# Nanobody substitutions against an OmpR/PhoB-type domain

The target was an OmpR/PhoB-type domain-containing protein from Bacillales.

Target sequence: MRRHHSSQSLENKIHIGEITILPESREVIVNNDHSVLLTPKEYDVFFLLAKHPQKAFERSDLLDKVWGYDFEGDARTVDQHIKNIREKLKKSGCTFNPIKTVWGLGYQIQRNSYER

Starting nanobody, numbered sequentially along the chain: EVQLVESGGGLVQPGGSLRLSCAASGFTFRSYSMAWFRQAPGKEREFVAESERGRSPNYGASVVGRFTMSRDDSKNTVYLQMNSLRAEDTAVYYCAARLSFGWDDEIDYWGQGTLVTVSS

Backbone model:
């Protein structure tokens, strides 16, 4: 199902400055114009962070929640996905980094200075 | 000109305490996340603590519960209170700054470092 950028369902959208996340279609859009092509796992990581903007997620917590408790892969998998998300957002015209590395802990959504 | 100037290092016995300071100038202090890193001889630089305006500090696993970072925006200064010091805390301690909202995790500015030696 295709969706236009104008929206009927505001209760499900997530806004992070220039970024809009549309959960029903699993889309990420920059400047209401440019769709960002995230892999399924990249989307799941970004969406999880975005749903809990006040929480710093440990790498192991992200791994468990996105890849599953039984996944025995390396936590570096999370780091690579974060890197890919940042690169794709930047290339799509986003002017700020929405994912902060919290040294000694993991990752957290950050909003620009004008949004609290 | 940006400057980060650390002070307060020295020789201390195991179990002792030290307080490090880092005075910053030449940039808008409140726009930066401030951090402490350390490097022991022959080792890689290790994260110690980070403080961003309006948020509680985060600590590296090796120092949590023993070190406390604080920030004084009126003096453009950060502090590191180091308690229950151990021999493995011996290192050069570096103050560091990175711009909030930057696209990478790279530190924008480093201090020159202050030596902490924990020895009997």
């Amino acid at each position: 199902m295709r969706r236009h950028h104008s929206s009927q369902s505001l209760e499900n959208k997530i806004h992070i400055g220039e970024i809009t996340i549309l959960p029903e279609s699993r889309e990420v859009i920059v400047n209401n114009d440019h769709s960002v092509l995230l892999t399924p796992k990249e989307y799941d990581v970004f969406f999880l962070l975005a749903k809990h903007p006040q929480k710093a997620f440990e790498r192991s917590d992200l791994l468990d929640k996105v890849w599953g408790y039984d996944f025995e892969g390396d936590a570096r998998t999370v780091d690579q996905h974060i890197k890919n998300i940042r690169e794709k957002l930047k290339k799509s015209g986003c002017t700020f980094n929405p994912i902060k590395t919290v040294w000694g802990l993991g990752y957290q959504i950050q909003r620009n200075s004008y949004e609290r | 000109e940006v400057q980060l100037v650390e002070s307060g290092g020295g020789l201390v016995q195991p179990g002792g305490s030290l307080r490090l300071s880092c005075a910053a100038s030449g940039f808008t202090f409140r726009s930066y996340s401030m951090a402490w890193f350390r490097q022991a001889p022959g080792k890689e630089r290790e994260f110690v603590a980070e403080s961003e305006r309006g948020r509680s500090p985060n600590y590296g696993a090796s120092v949590v519960g023993r070190f406390t970072m604080s920030r004084d925006d009126s003096k453009n200064t950060v502090y590191l209170q180091m308690n229950s010091l151990r021999a493995e805390d011996t290192a050069v301690y570096y103050c560091a700054a990175r711009l909030s909202f930057g696209w990478d995790d790279e530190i924008d500015y480093w201090g020159q470092g202050t030596l902490v030696t924990v020895s009997s």

All structures and binding effects here are computed predictions and may be mistaken.

## R55Q

The first candidate, R55Q in the binder's CDR2, was about as likely to bind as the starting design, by the model. R55 had placed a positive charge near target K100, which glutamine only grazed. The salt bridge from binder E52 to K100 also disappeared, perhaps offsetting any relief from repulsion. The starting design remained the parent sequence, the base for further substitutions.

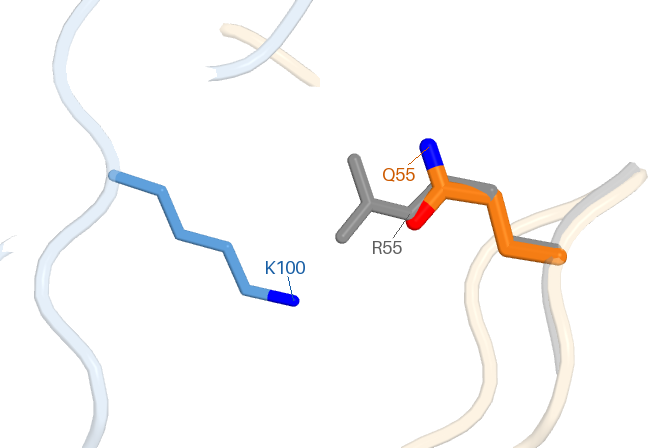
R55Q near target K100, with the old binder laid onto the new pose, the old side chain gray, the new one orange and the target residue blue. Here and below, any dashes link polar atoms that lie close in one sampled model; only those that persist from model to model count as bonds in the text.

## G102V

G102V in CDR3 made binding more likely in the model. Both residues hydrogen-bonded to target N97 through their backbone, and the gains lay elsewhere: binder N58 bonded to target Q108, binder F101 met target F96, and binder D105 traded packing against target T101 for a bond to its backbone. Valine is less flexible than glycine and may have steadied the loop. This candidate became the parent sequence.

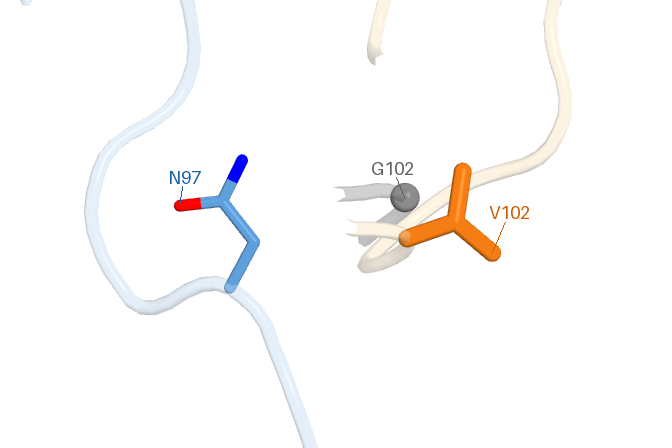
G102V beside target N97.

## E52L

With E52L in CDR2, the nanobody was predicted to be less likely to bind. Glutamate had formed a salt bridge with target K100, whereas leucine hardly reached it. Binder R55 also lost hydrogen bonds to the backbone of target P53 and I109, and binder N58 left target V102. Since R55Q had lost the same bridge without penalty, these wider losses may have contributed. E52 was retained.

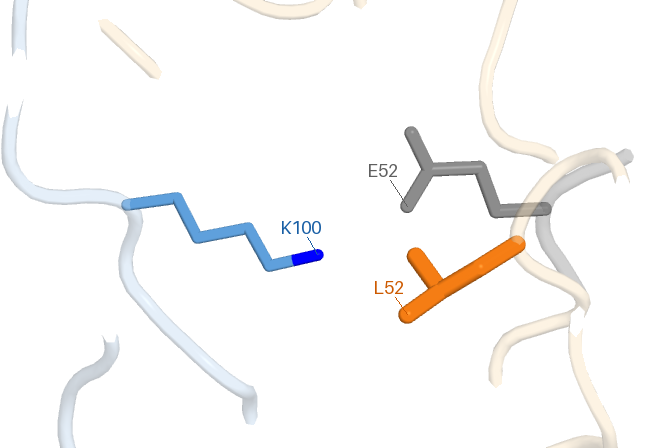
E52L near target K100, with the old binder superimposed on the new pose.

## F101L

The model rated F101L, in CDR3, more likely to bind. Leucine preserved the main-chain hydrogen bond with target N97 and the packing against F96 and Q110, while exchanging target S113 and Y114 for R111 and N112. The smaller hydrophobic side chain possibly fitted these target loops better than a rigid ring. F101L joined the parent sequence.

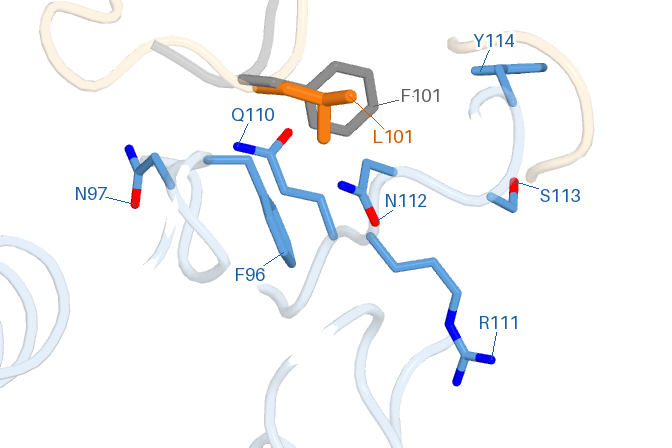
F101L among target F96, N97 and Q110 through Y114.

## R98Y

R98Y in CDR3 left the candidate far less likely to bind, by the model. Arginine had hydrogen-bonded to the backbone of target T101 and rested against target W103, despite lying near the like charge of K100. The tyrosine version could not be placed reliably, so a poor fit of the ring was only a guess. It was discarded.

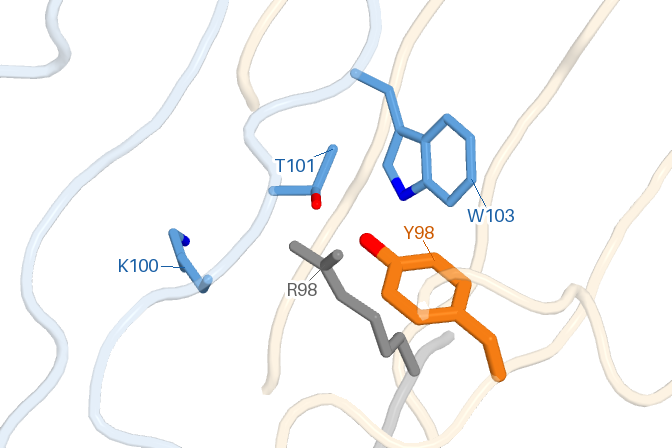
R98Y with target K100, T101 and W103.

## R55F and D105H

Together, R55F in CDR2 and D105H in CDR3 made predicted binding much less likely. Phenylalanine lay against target Q54 and Q108 but could not replace arginine's bonds to the P53 and I109 backbone. Histidine hydrogen-bonded to target R86 and N97, giving up aspartate's salt bridge with R86 and bonds to T101. The new contacts apparently did not compensate, though neither substitution could be blamed alone. Both were dropped.

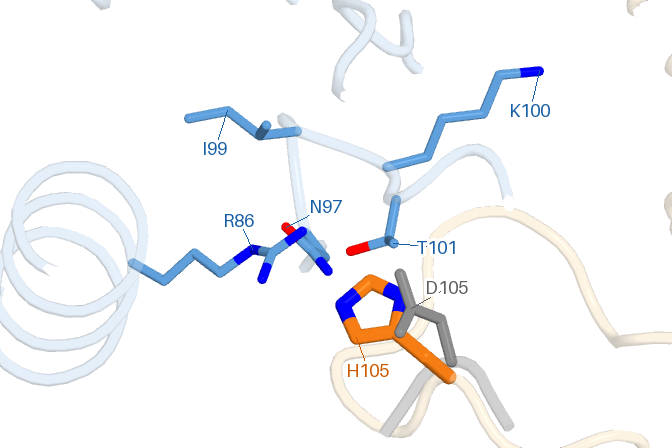
D105H with target R86, N97, I99, K100 and T101.

## R98E

The CDR3 substitution R98E was far less likely to bind than the parent sequence, according to the model. Although its charge complemented target K100, glutamate formed no salt bridge there. It bonded to target W103, and both it and binder D105 lacked the earlier bonds to the target T101 backbone. A carboxylate cannot donate a hydrogen bond as arginine can, which may explain the loss. R98E was not kept.

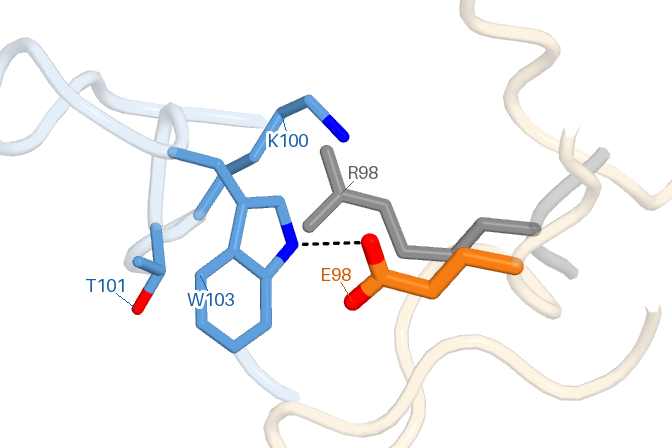
R98E beside target K100, T101 and W103.

## I107L

The modelled likelihood of binding fell sharply with I107L in CDR3. Isoleucine had leaned against target W103, while leucine found no lasting contact. The two differ only in where they branch, suggesting that packing against this tryptophan depended on shape as well as hydrophobicity. I107 stayed.

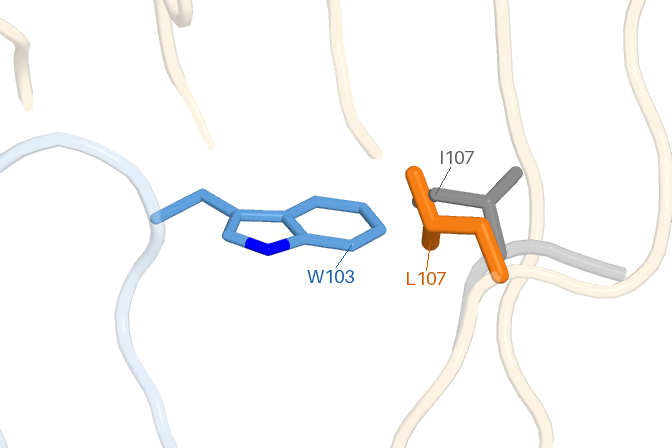
I107L next to target W103.

## R55L

R55L in CDR2 left the predicted chance of binding essentially unchanged. Arginine's bonds to the backbone of target P53 and I109 gave way to faint contact with K100 and I109. Those bonds therefore seemed to bring little net benefit. The parent sequence kept R55.

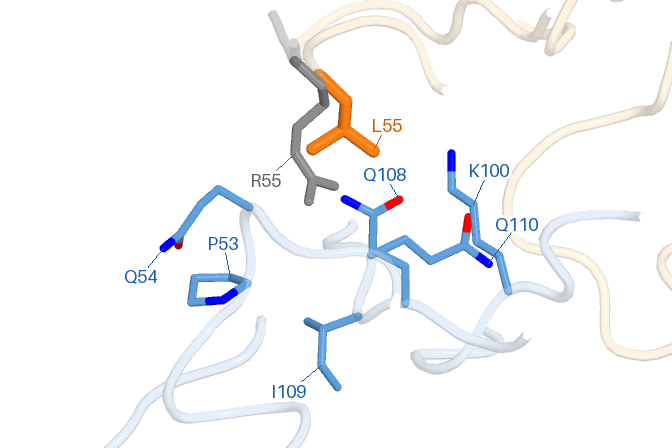
R55L with target P53, Q54, K100 and Q108 through Q110.

## L101D

Binding became less likely, by the model, with L101D in CDR3. Aspartate kept the main-chain bond with target N97 and contact with F96, but lost leucine's packing against Q110, R111 and N112. A short, charged side chain probably covered this surface poorly. The candidate was set aside.

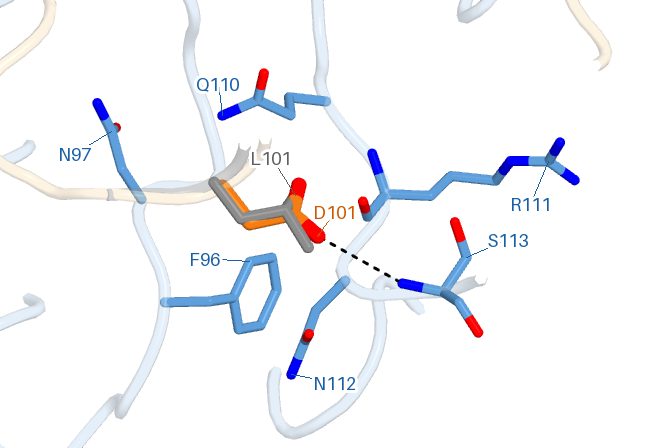
L101D among target F96, N97 and Q110 through S113.

## R98Q

R98Q in CDR3 gave a candidate that the model found more likely to bind. Glutamine gave up packing against target W103 but held the bond to the T101 backbone, without a positive charge beside K100. Nearby, binder S33 bonded to target K100, binder F47 shifted from target W103 to G104, and binder E50 replaced N58 against target V102.

Of the residues tried at position 98, only arginine and glutamine were seen to make the T101 bond, and glutamine plausibly did better by making it without repulsion. R98Q was carried forward.

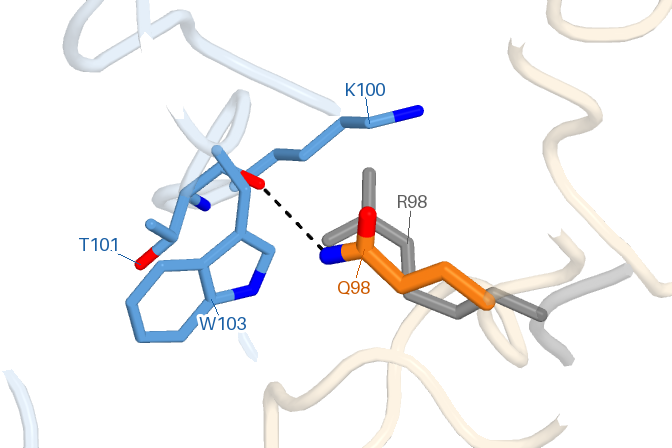
R98Q near target K100, T101 and W103.

## L101I

With L101I in CDR3, the model judged binding much less likely. Leucine had contacted target F96, Q110, R111 and N112, with its backbone bonded to N97 and Q110. No dependable pose emerged for isoleucine, so contacts could not explain the result, although branching next to the backbone might have disturbed the loop. L101 remained.

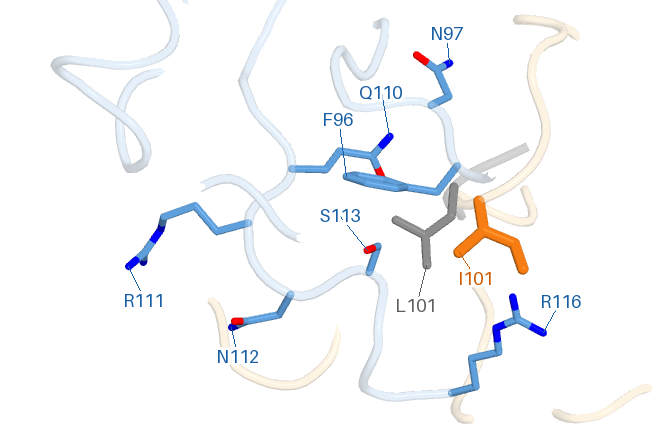
L101I with target F96, N97, Q110 through S113 and R116.

## Q98E and V102S

The CDR3 pair Q98E and V102S was far less likely to bind in the model. Serine preserved valine's backbone bond to target N97, while glutamate again exchanged the target T101 backbone for a bond to target W103. Binder F47 moved off target V102, G104 and L105 and onto that same tryptophan. The resemblance to R98E pointed toward glutamate, but serine's share was not isolated. Neither was adopted.

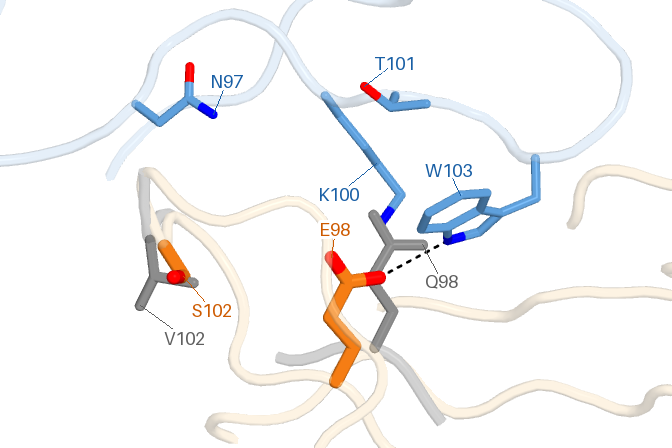
Q98E and V102S with target N97, K100, T101 and W103.

## S33D and D105G

Combining S33D in CDR1 with D105G in CDR3 greatly lowered the predicted likelihood of binding. Binder S33 had bonded to target K100, and binder D105 had joined target R86 and T101 through a salt bridge and hydrogen bonds. The new complex was too uncertain to interpret. Glycine has no side chain to make those links, a plausible cost that could not be separated from S33D. The parent sequence stood.

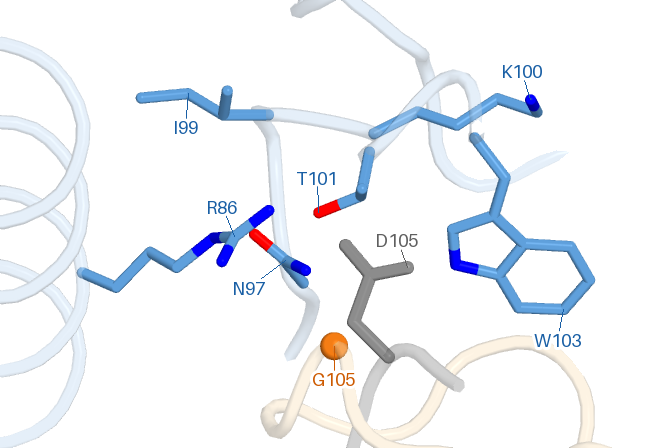
D105G with target R86, N97, I99, K100, T101 and W103.

## R53S and S100L

R53S in CDR2 and S100L in CDR3 together made the nanobody more likely to bind, by the model. Binder R53 had only brushed target Y114 and E115, and serine made no persistent contact. Binder S100 had skimmed target Q110, and leucine lightly touched both Q110 and K100. Binder S33 lost its bond to target K100, and binder N58 its packing against target L105. These contacts did not explain the gain. Both substitutions entered the parent sequence.

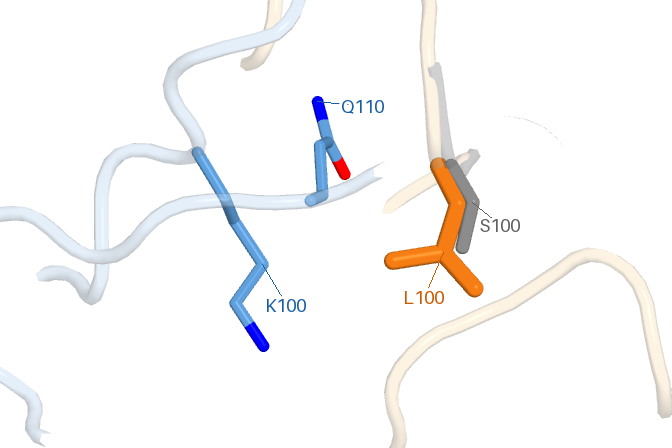
S100L near target K100 and Q110.

## E106M

By the model, E106M in CDR3 made binding neither clearly more nor less likely. Glutamate and methionine each had only marginal contact with target W103, so this side chain probably contributed little. E106 was kept.

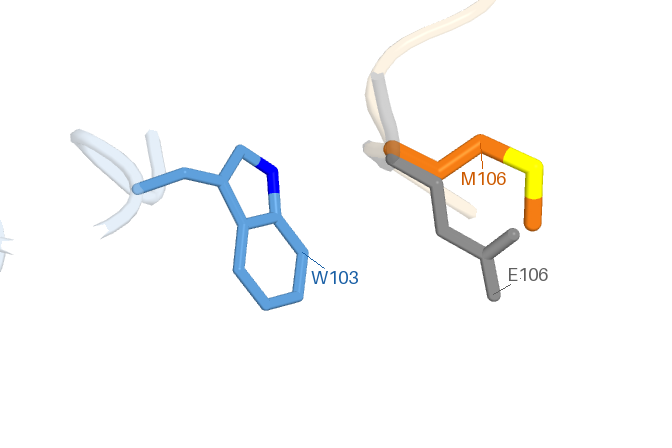
E106M beside target W103.

## R55Y and N58W

A candidate with R55Y and N58W, both in CDR2, was predicted to be far less likely to bind. Tyrosine lay against target Q54 and Q108, without arginine's bonds to P53 and I109. Tryptophan kept asparagine's bond to target Q108 and spread over target A56, K100, V102 and L105. However, binder F47 and E50 lost target V102, and binder E52 lost its salt bridge with target K100. The two rings may have displaced more useful contacts than they added, and the pair was rejected.

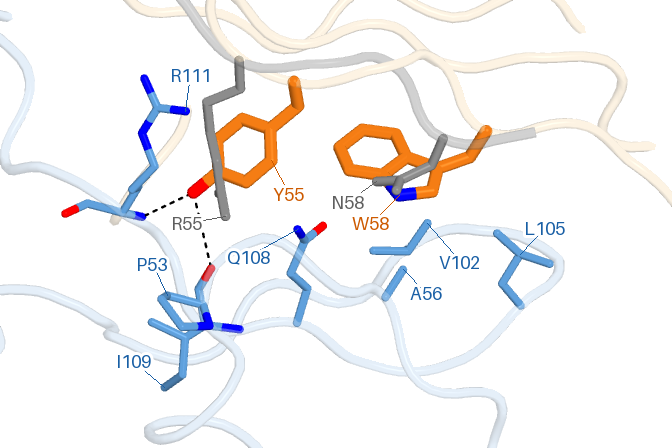
R55Y and N58W with target P53, A56, V102, L105, Q108, I109 and R111.

## The final design and what the predictions favored

The best design carried R53S, R98Q, S100L, F101L and G102V. By the model, it was far more likely to bind than the start, and its interface was predicted with confidence.

Final sequence: EVQLVESGGGLVQPGGSLRLSCAASGFTFRSYSMAWFRQAPGKEREFVAESESGRSPNYGASVVGRFTMSRDDSKNTVYLQMNSLRAEDTAVYYCAAQLLLVWDDEIDYWGQGTLVTVSS

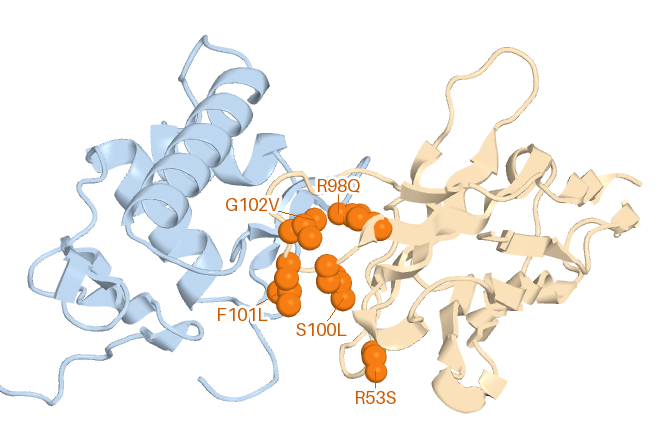
The final complex, with the target pale blue, the binder pale orange and side chains that differ from the start as orange spheres.

CDR3 carried most of the interface. The predictions favored a neutral hydrogen-bond donor, glutamine, at binder position 98 facing the target T101 backbone. They preferred leucine at 101 and valine at 102, where the binder's backbone met target N97, and isoleucine at 107 against target W103. Binder D105 paired with target R86 and T101, and both double substitutions that removed it fared poorly. Binder W103, never varied, lay against target helix residues R86, L89 and K90 and the following loop.

Outside CDR3, the favored design set acidic E50 and E52 against target K100, and framework F37 and F47 against target V102 through L105. Binder positions 55 and 106 tolerated the single substitutions tried, while S53 and L100 were supported only as a pair. The predictions argued against leucine at binder 52 or 107, glutamate or tyrosine at 98, aspartate or isoleucine at 101, and large aromatics at 55 and 58 together.